The target is a bacterial DUF5615 domain-containing protein: MKFILDANIPYSAKELFKRPYEVVHVRDVGLTHAGDEEIIVYSLRERAIVITRDMDFANIILHPIESHAGAVVLRFPSFFTAKQIKKFLARFLLMVDIDLLLNSITIVEPSRYRIRSKQ

The starting antibody Fv, numbered sequentially along its heavy and light chains: VH: EVQLVQSGAEVKKPGSSVKVSCKASGYTFEDYFMHWVRQAPGQGLEWIGEIDPEGGLTNYNQKFKDRATLTVDKSTSTAYMELSSLRSEDTAVYYCARDDIDLDTLELSVIWGQGTLVTVSS VL: DIQMTQSPSSVSASVGDRVTITCKASQGIFNGLAWYQQKPGKSPKLLIYAANRLASGVPSRFSDSGSGTDFTLTISSLQPEDFATYFCQQFFSITTTFGGGTKVEIK

Predicted starting complex, target first:
Amino acid sequence: MKFILDANIPYSAKELFKRPYEVVHVRDVGLTHAGDEEIIVYSLRERAIVITRDMDFANIILHPIESHAGAVVLRFPSFFTAKQIKKFLARFLLMVDIDLLLNSITIVEPSRYRIRSKQ
Amino acid sequence: EVQLVQSGAEVKKPGSSVKVSCKASGYTFEDYFMHWVRQAPGQGLEWIGEIDPEGGLTNYNQKFKDRATLTVDKSTSTAYMELSSLRSEDTAVYYCARDDIDLDTLELSVIWGQGTLVTVSS
Amino acid sequence: DIQMTQSPSSVSASVGDRVTITCKASQGIFNGLAWYQQKPGKSPKLLIYAANRLASGVPSRFSDSGSGTDFTLTISSLQPEDFATYFCQQFFSITTTFGGGTKVEIK
């Protein structure tokens, strides 16, 4: 299973994704300045789940008929430090069945998370 | 070895404040959140809040938000919990705790202080 | 706040018995649950977390089951060192909450 971290996710958050999982940050694949559409194309092609803080990103994942794409949207306060973002992302990864993230839109808030399957 | 050593037992009057200390050793103090939890006699555990020692960011249980203050002194690797406007129901053992999620294994571990008994009586 | 309801409040048991403790969350918490053991005069000790992950050094006679709202801690064959109080904790939300505890006593 593969993940792509959007620009608004700390680069160091890559360390939360252990084998057998693969992770890239948009910096690793030349997408630092890419629009959301380019990140979605990468996500669908590579079957990589997007991790982002941009709620609008969740509205862009529309047509997973041929893909295993998914999105995890972190709705954290803007004052969260990189350390807090990583802490709460790590907690989420610990308590969720990661297979549920495929072809799903998952909203993670500090006090809860929600999963919405497109199927 | 990782240790959390708390200040000694205290007897307080209603309406006063108490400040419990938790001195950390054996790890880099700034790297881990510190939690505070209490346990009234014969009762379960109740989370008070957490503090990030690096920047001082705090999160409180709403029940304690108006009376509890969490602080740190990075130079002494010590965390503090202050509870004001004490009542008899605040009689409890107060614990500091450091949790850690190993970023390589996602393994959870929790280190607890020995506890500090605070007794509130007239 | 997410309330954690734990039952029974106490269990009388003998060495070798199977002991079952339940914990119910007031809303779904997926696998965001942990179990602690506490002996008199001691700090709590983490046993199990996140759907049957044993903490370091915890024997395999401890297991849990469930997800969502209903969770069960099982001690498959009670040992003398297992007489203690057990608590569940939800760590799904920032405001973590604990069950009321279950005291496991010698019969």

All structures and binding effects here are computed estimates that only experiments could confirm.

Heavy aspartate 52 forms a salt bridge with target Lys83, which heavy glutamate 54 only grazes. Would a variant changing aspartate 52 to tyrosine and glutamate 54 to threonine be preferred over the starting design?

Result: Yes, it is predicted to bind better and becomes the current lead. The binder repositions: heavy Tyr52 meets target Phe79 and Phe80 and hydrogen-bonds to Gln84, heavy Thr54 touches target Phe79, and heavy Asp100 pairs with target Lys87. Covering the aromatic patch may outweigh the lost salt bridge, though neither substitution can be credited alone.

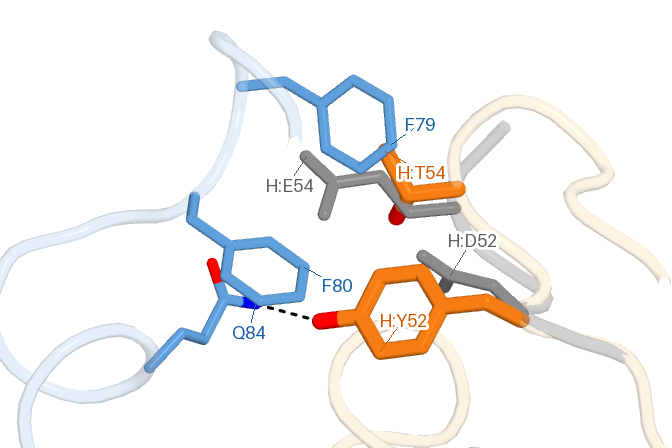
Heavy aspartate 52 to tyrosine and glutamate 54 to threonine, old side chains (gray) overlaid on the new pose (orange), with target Phe79, Phe80 and Gln84 (blue). These views use one predicted model apiece and draw its polar contacts as dashes; the text counts only contacts that most of the models share.

Judge the variant changing light phenylalanine 92, which rests against target Tyr113, to leucine: does binding drop?

Result: No, predicted binding climbs, and the substitution is kept. Leucine retains the contact, while light Phe30 moves from target Leu100 and Tyr113 to Val96. The smaller side chain may let its neighbors settle more comfortably.

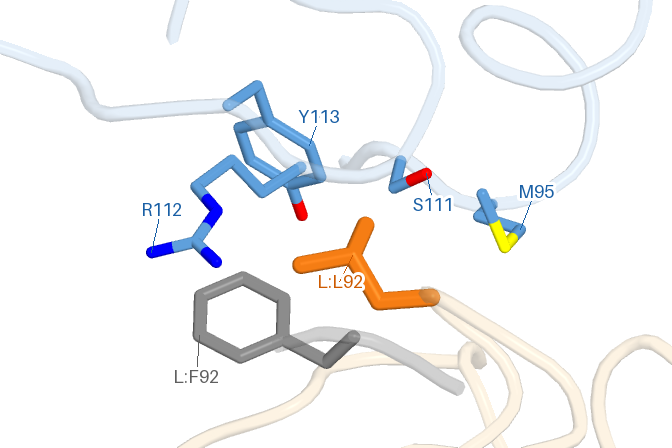
Light phenylalanine 92 to leucine, with target Met95, Arg112 and Tyr113.

Heavy phenylalanine 33 lies against target Phe88 and Pro110. What does changing it to tryptophan do to binding?

Result: It impairs predicted binding and is set aside. Both contacts persist, but heavy Asp31 loses a backbone hydrogen bond to target Gln84. The larger ring may disturb the loop in these surroundings.

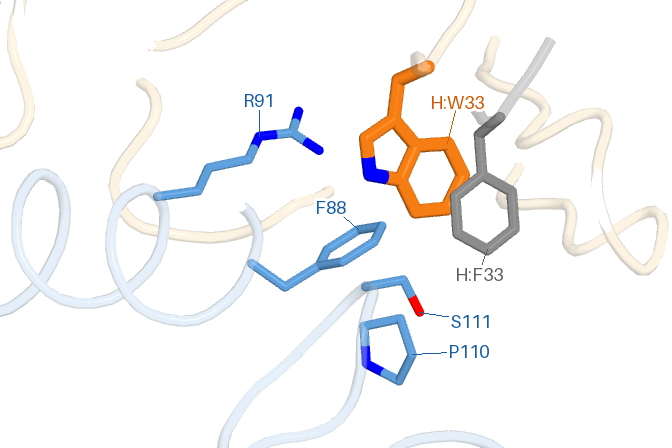
Heavy phenylalanine 33 to tryptophan, with target Phe88 and Pro110.

Heavy threonine 105 has no lasting target contact. True or false: changing it to serine leaves the antibody binding less well than the current lead?

Result: False; it is expected to bind about as well, probably because serine also stays clear of the target. Threonine remains.

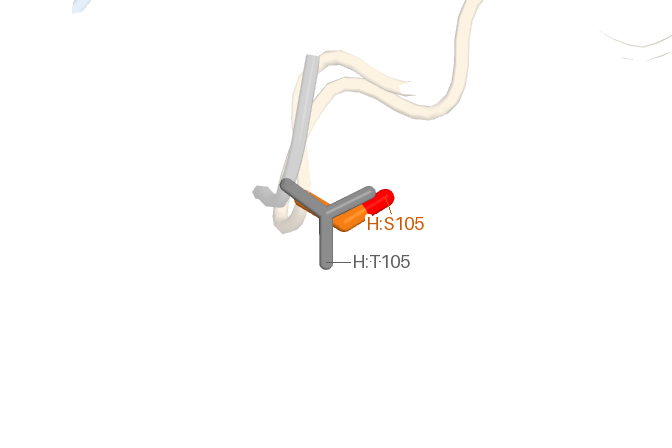
Heavy threonine 105 to serine, with no target residue near enough to draw.

True or false: changing heavy threonine 54, which touches target Phe79, to alanine strengthens binding?

Result: False; computed binding is essentially unchanged, so threonine stays. Alanine still reaches target Phe79, suggesting that the hydroxyl contributes little.

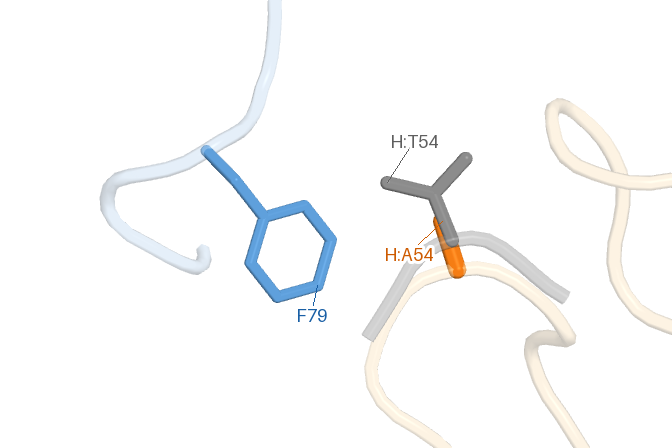
Heavy threonine 54 to alanine, with target Phe79.

Heavy tyrosine 32 leans on target Lys87, and heavy phenylalanine 33 on target Phe88 and Pro110. Would changing tyrosine 32 to alanine and phenylalanine 33 to tryptophan give a variant preferred over the current lead?

Result: Yes, it is modelled to bind better, and both substitutions carry forward. Heavy Ala32 makes no stable contact, heavy Trp33 adds target Ser111, and heavy Asp31 gains a salt bridge with target Lys83. Since tryptophan alone was unfavorable, trimming its neighbor may give the loop room to accommodate it. Alanine alone is untested.

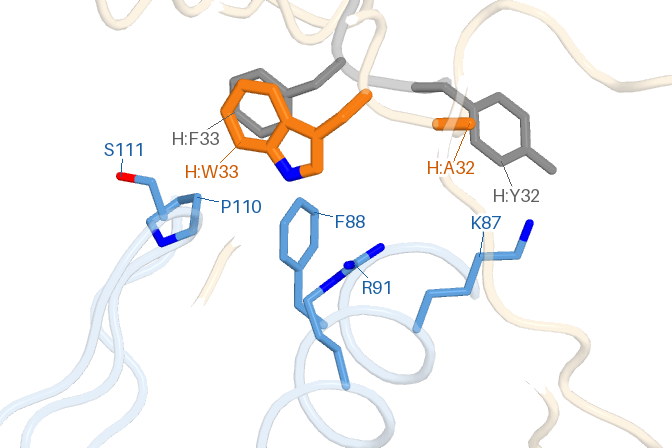
Heavy tyrosine 32 to alanine and phenylalanine 33 to tryptophan, with target Lys87, Phe88, Pro110 and Ser111.

Judge the variant changing heavy isoleucine 101, which contacts target Lys87 and Ala90, to leucine: does binding drop?

Result: Yes, predicted binding drops, so isoleucine stays. Leucine touches target Ala90 and Arg91 instead, and heavy Tyr52 loses its packing against target Gln84. Isoleucine's branching near the backbone may fit this helix better.

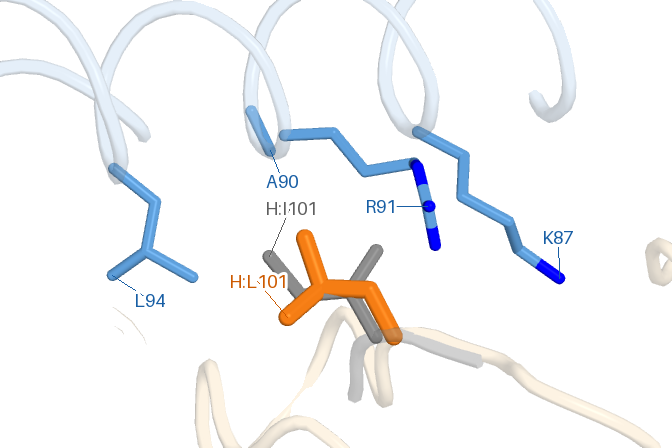
Heavy isoleucine 101 to leucine, with target Lys87, Ala90 and Arg91.

Heavy tryptophan 33 covers target Phe88, Pro110 and Ser111. What does changing it to tyrosine do to binding?

Result: It weakens computed binding, and tryptophan is retained. Tyrosine keeps the first two contacts and hydrogen-bonds to target Ser111, but that apparently cannot replace the broader ring.

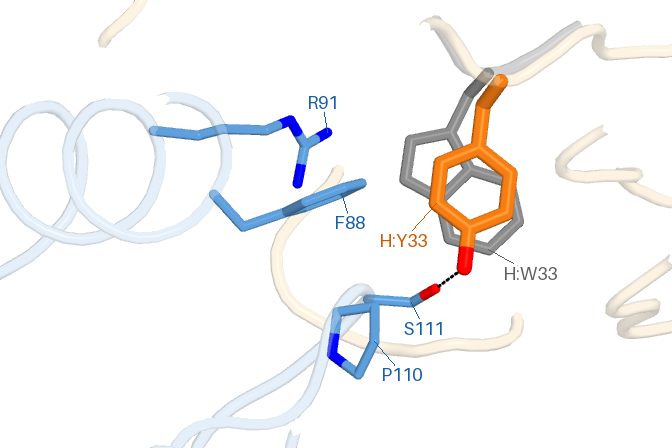
Heavy tryptophan 33 to tyrosine, with target Phe88, Pro110 and Ser111.

True or false: with heavy tryptophan 33, on that same patch, changed to lysine, the antibody no longer binds as well as the current lead?

Result: True, it is predicted to bind far less well, and the variant is discarded. The ring's contacts vanish, and lysine places a positive charge near target Arg91, probably adding repulsion to lost packing.

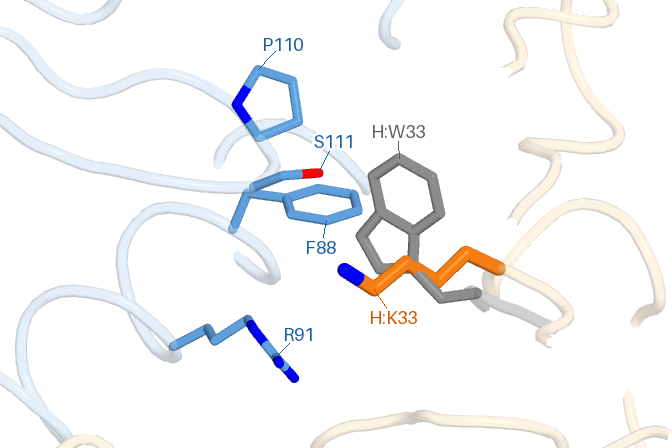
Heavy tryptophan 33 to lysine, with target Phe88, Arg91 and Pro110.

Heavy aspartate 99 forms a salt bridge with target Arg91. True or false: changing it to tryptophan strengthens binding?

Result: True, modelled binding improves, making this the current lead. The new ring lies against target Arg91 and Leu94, while heavy Trp33 gains target Lys87 and Arg91 and releases Pro110. A side chain with more reach than aspartate may meet this helix more easily.

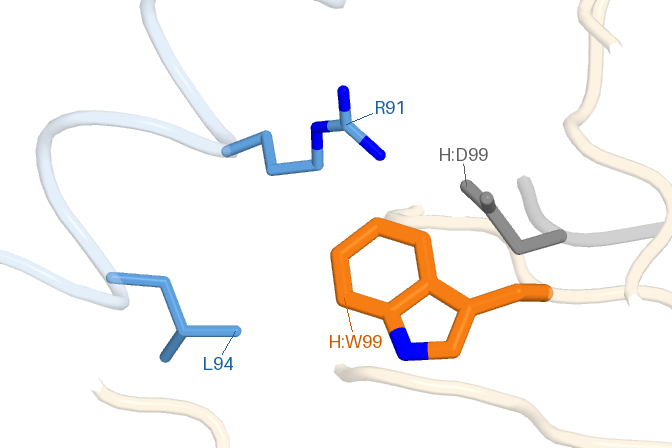
Heavy aspartate 99 to tryptophan, with target Arg91 and Leu94.

Heavy leucine 103 sits against target Lys86 and Lys87. Would a variant changing it to isoleucine be preferred over the current lead?

Result: No; neither is predicted to bind better, and leucine stays. Isoleucine keeps both contacts and adds target Leu16, apparently with little benefit.

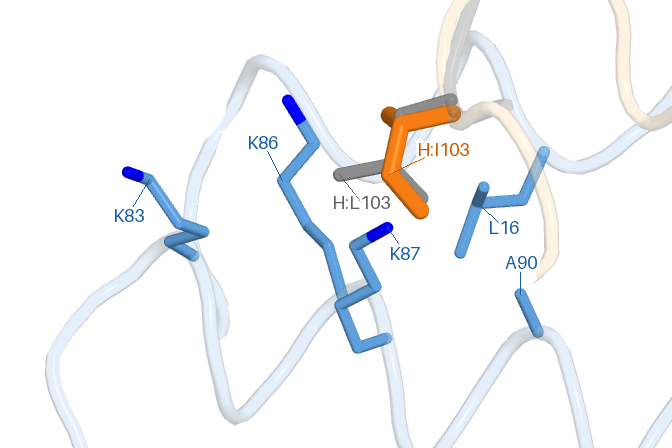
Heavy leucine 103 to isoleucine, with target Leu16, Lys86 and Lys87.

Heavy tryptophan 33 contacts target Lys87, Phe88 and Arg91, and heavy aspartate 100 pairs with target Lys87. Judge the variant changing tryptophan 33 to alanine and aspartate 100 to glycine: does binding drop?

Result: Yes, computed binding drops steeply, so the current lead stands. Neither small residue holds a target contact. Losing both packing and a salt bridge likely explains the fall, though their shares cannot be separated.

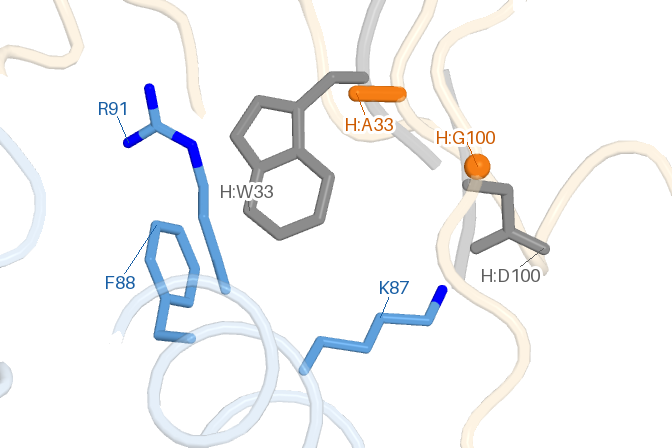
Heavy tryptophan 33 to alanine and aspartate 100 to glycine, with target Lys87, Phe88 and Arg91.

Heavy tyrosine 52 now touches target Gln84 and Phe88, and heavy leucine 103 touches target Lys86 and Lys87. What does changing tyrosine 52 to aspartate and leucine 103 to tyrosine do to binding?

Result: It impairs predicted binding, and neither substitution is kept. Heavy Tyr103 spreads across target Glu15, Leu16, Lys86 and Ala90. Heavy Asp52 gains a salt bridge to target Lys87 while heavy Asp100 loses its own, so the charge pair may merely relocate. Either substitution could be responsible.

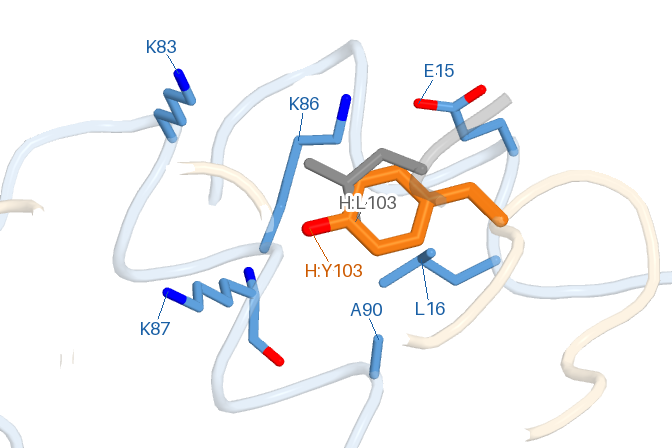
Heavy leucine 103 to tyrosine, with target Glu15, Leu16, Lys86, Lys87 and Ala90.

Heavy tryptophan 99 rests on target Arg91 and Leu94. True or false: changing it to glutamate leaves the antibody binding less well than the current lead?

Result: False; it is expected to bind about as well, though tryptophan stays. Glutamate restores the salt bridge with target Arg91, perhaps offsetting lost packing. Both residues are longer than aspartate, suggesting that reach matters more than aromaticity.

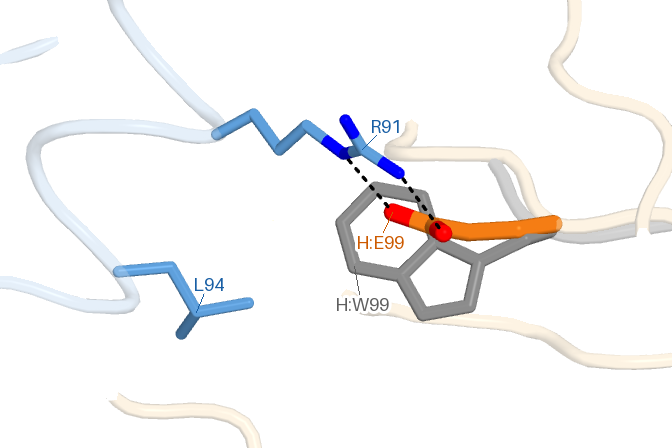
Heavy tryptophan 99 to glutamate, with target Arg91 and Leu94.

True or false: changing heavy threonine 54, now against target Phe79 and Gln84, to tyrosine strengthens binding?

Result: False; modelled binding is essentially unchanged, and threonine remains. Tyrosine preserves both contacts and hydrogen-bonds to the backbone of target Phe79, yet this position seems largely indifferent to size.

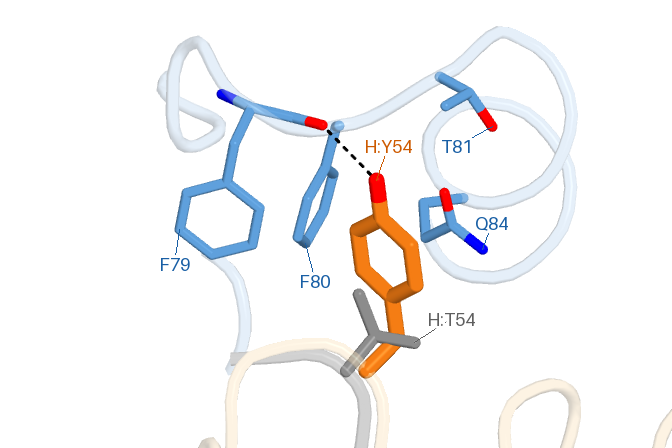
Heavy threonine 54 to tyrosine, with target Phe79 and Gln84.

Heavy glutamate 50 forms a salt bridge with target Arg91, and heavy leucine 57 contacts target Phe80 and Pro110. Would changing glutamate 50 to glutamine and leucine 57 to tryptophan give a variant preferred over the current lead?

Result: No, the current lead is predicted to bind better and stays. Heavy Trp57 adds target Pro77 and Phe79, but heavy Gln50 only brushes target Arg91. The lost salt bridge may outweigh the extra packing, although the bulky ring could also be at fault.

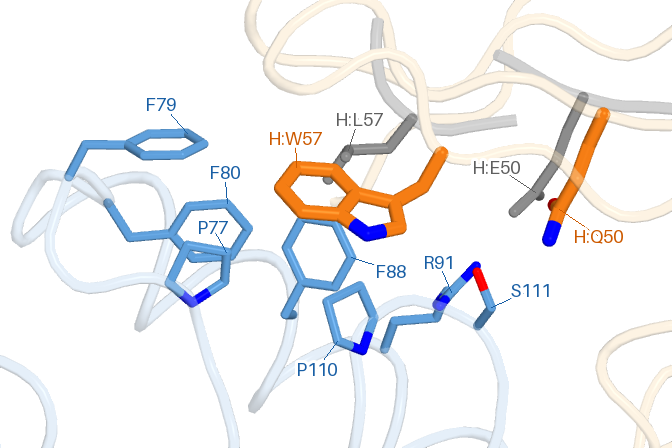
Heavy glutamate 50 to glutamine and leucine 57 to tryptophan, with target Phe79, Phe80, Arg91 and Pro110.

The best design overall, predicted to bind far better than the start, is: VH: EVQLVQSGAEVKKPGSSVKVSCKASGYTFEDAWMHWVRQAPGQGLEWIGEIYPTGGLTNYNQKFKDRATLTVDKSTSTAYMELSSLRSEDTAVYYCARWDIDLDTLELSVIWGQGTLVTVSS VL: DIQMTQSPSSVSASVGDRVTITCKASQGIFNGLAWYQQKPGKSPKLLIYAANRLASGVPSRFSDSGSGTDFTLTISSLQPEDFATYFCQQFLSITTTFGGGTKVEIK

It carries heavy Ala32, Trp33, Tyr52, Thr54 and Trp99, together with light Leu92.

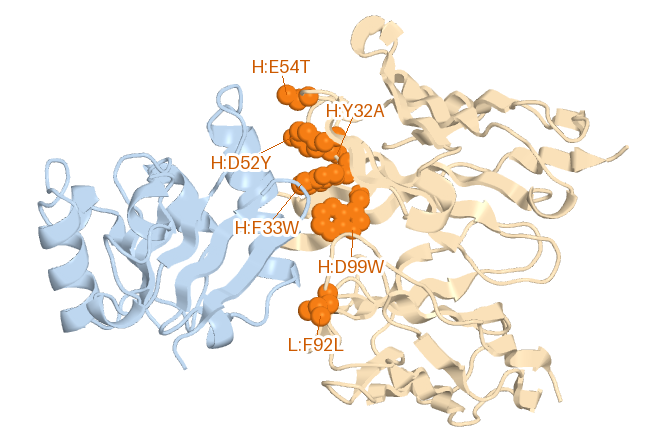
The final complex, target pale blue and binder pale orange, with substituted side chains as orange spheres.

The predictions favor a binder that covers the target helix around Lys87, Phe88, Arg91 and Leu94 with large nonpolar side chains, while acids meet its positive charges. On the heavy chain, that means tryptophan at 33 beside alanine at 32, isoleucine at 101, and tryptophan or glutamate at 99. The favored design also has heavy Tyr52 against target Gln84 and Phe88, and heavy Glu50 and Asp100 paired with target Arg91 and Lys87, although those binder positions were varied only in combinations. On the light chain, leucine is favored over phenylalanine at 92, near target Tyr113.

Heavy positions 54 and 105 tolerate the single substitutions tried, and heavy 103 accepts leucine or isoleucine. The predictions discourage lysine at heavy 33, stripping heavy 33 and 100 together and, less severely, tyrosine at heavy 33 or leucine at heavy 101. They also caution against adding bulk while giving up the salt bridges of heavy Glu50 or Asp100.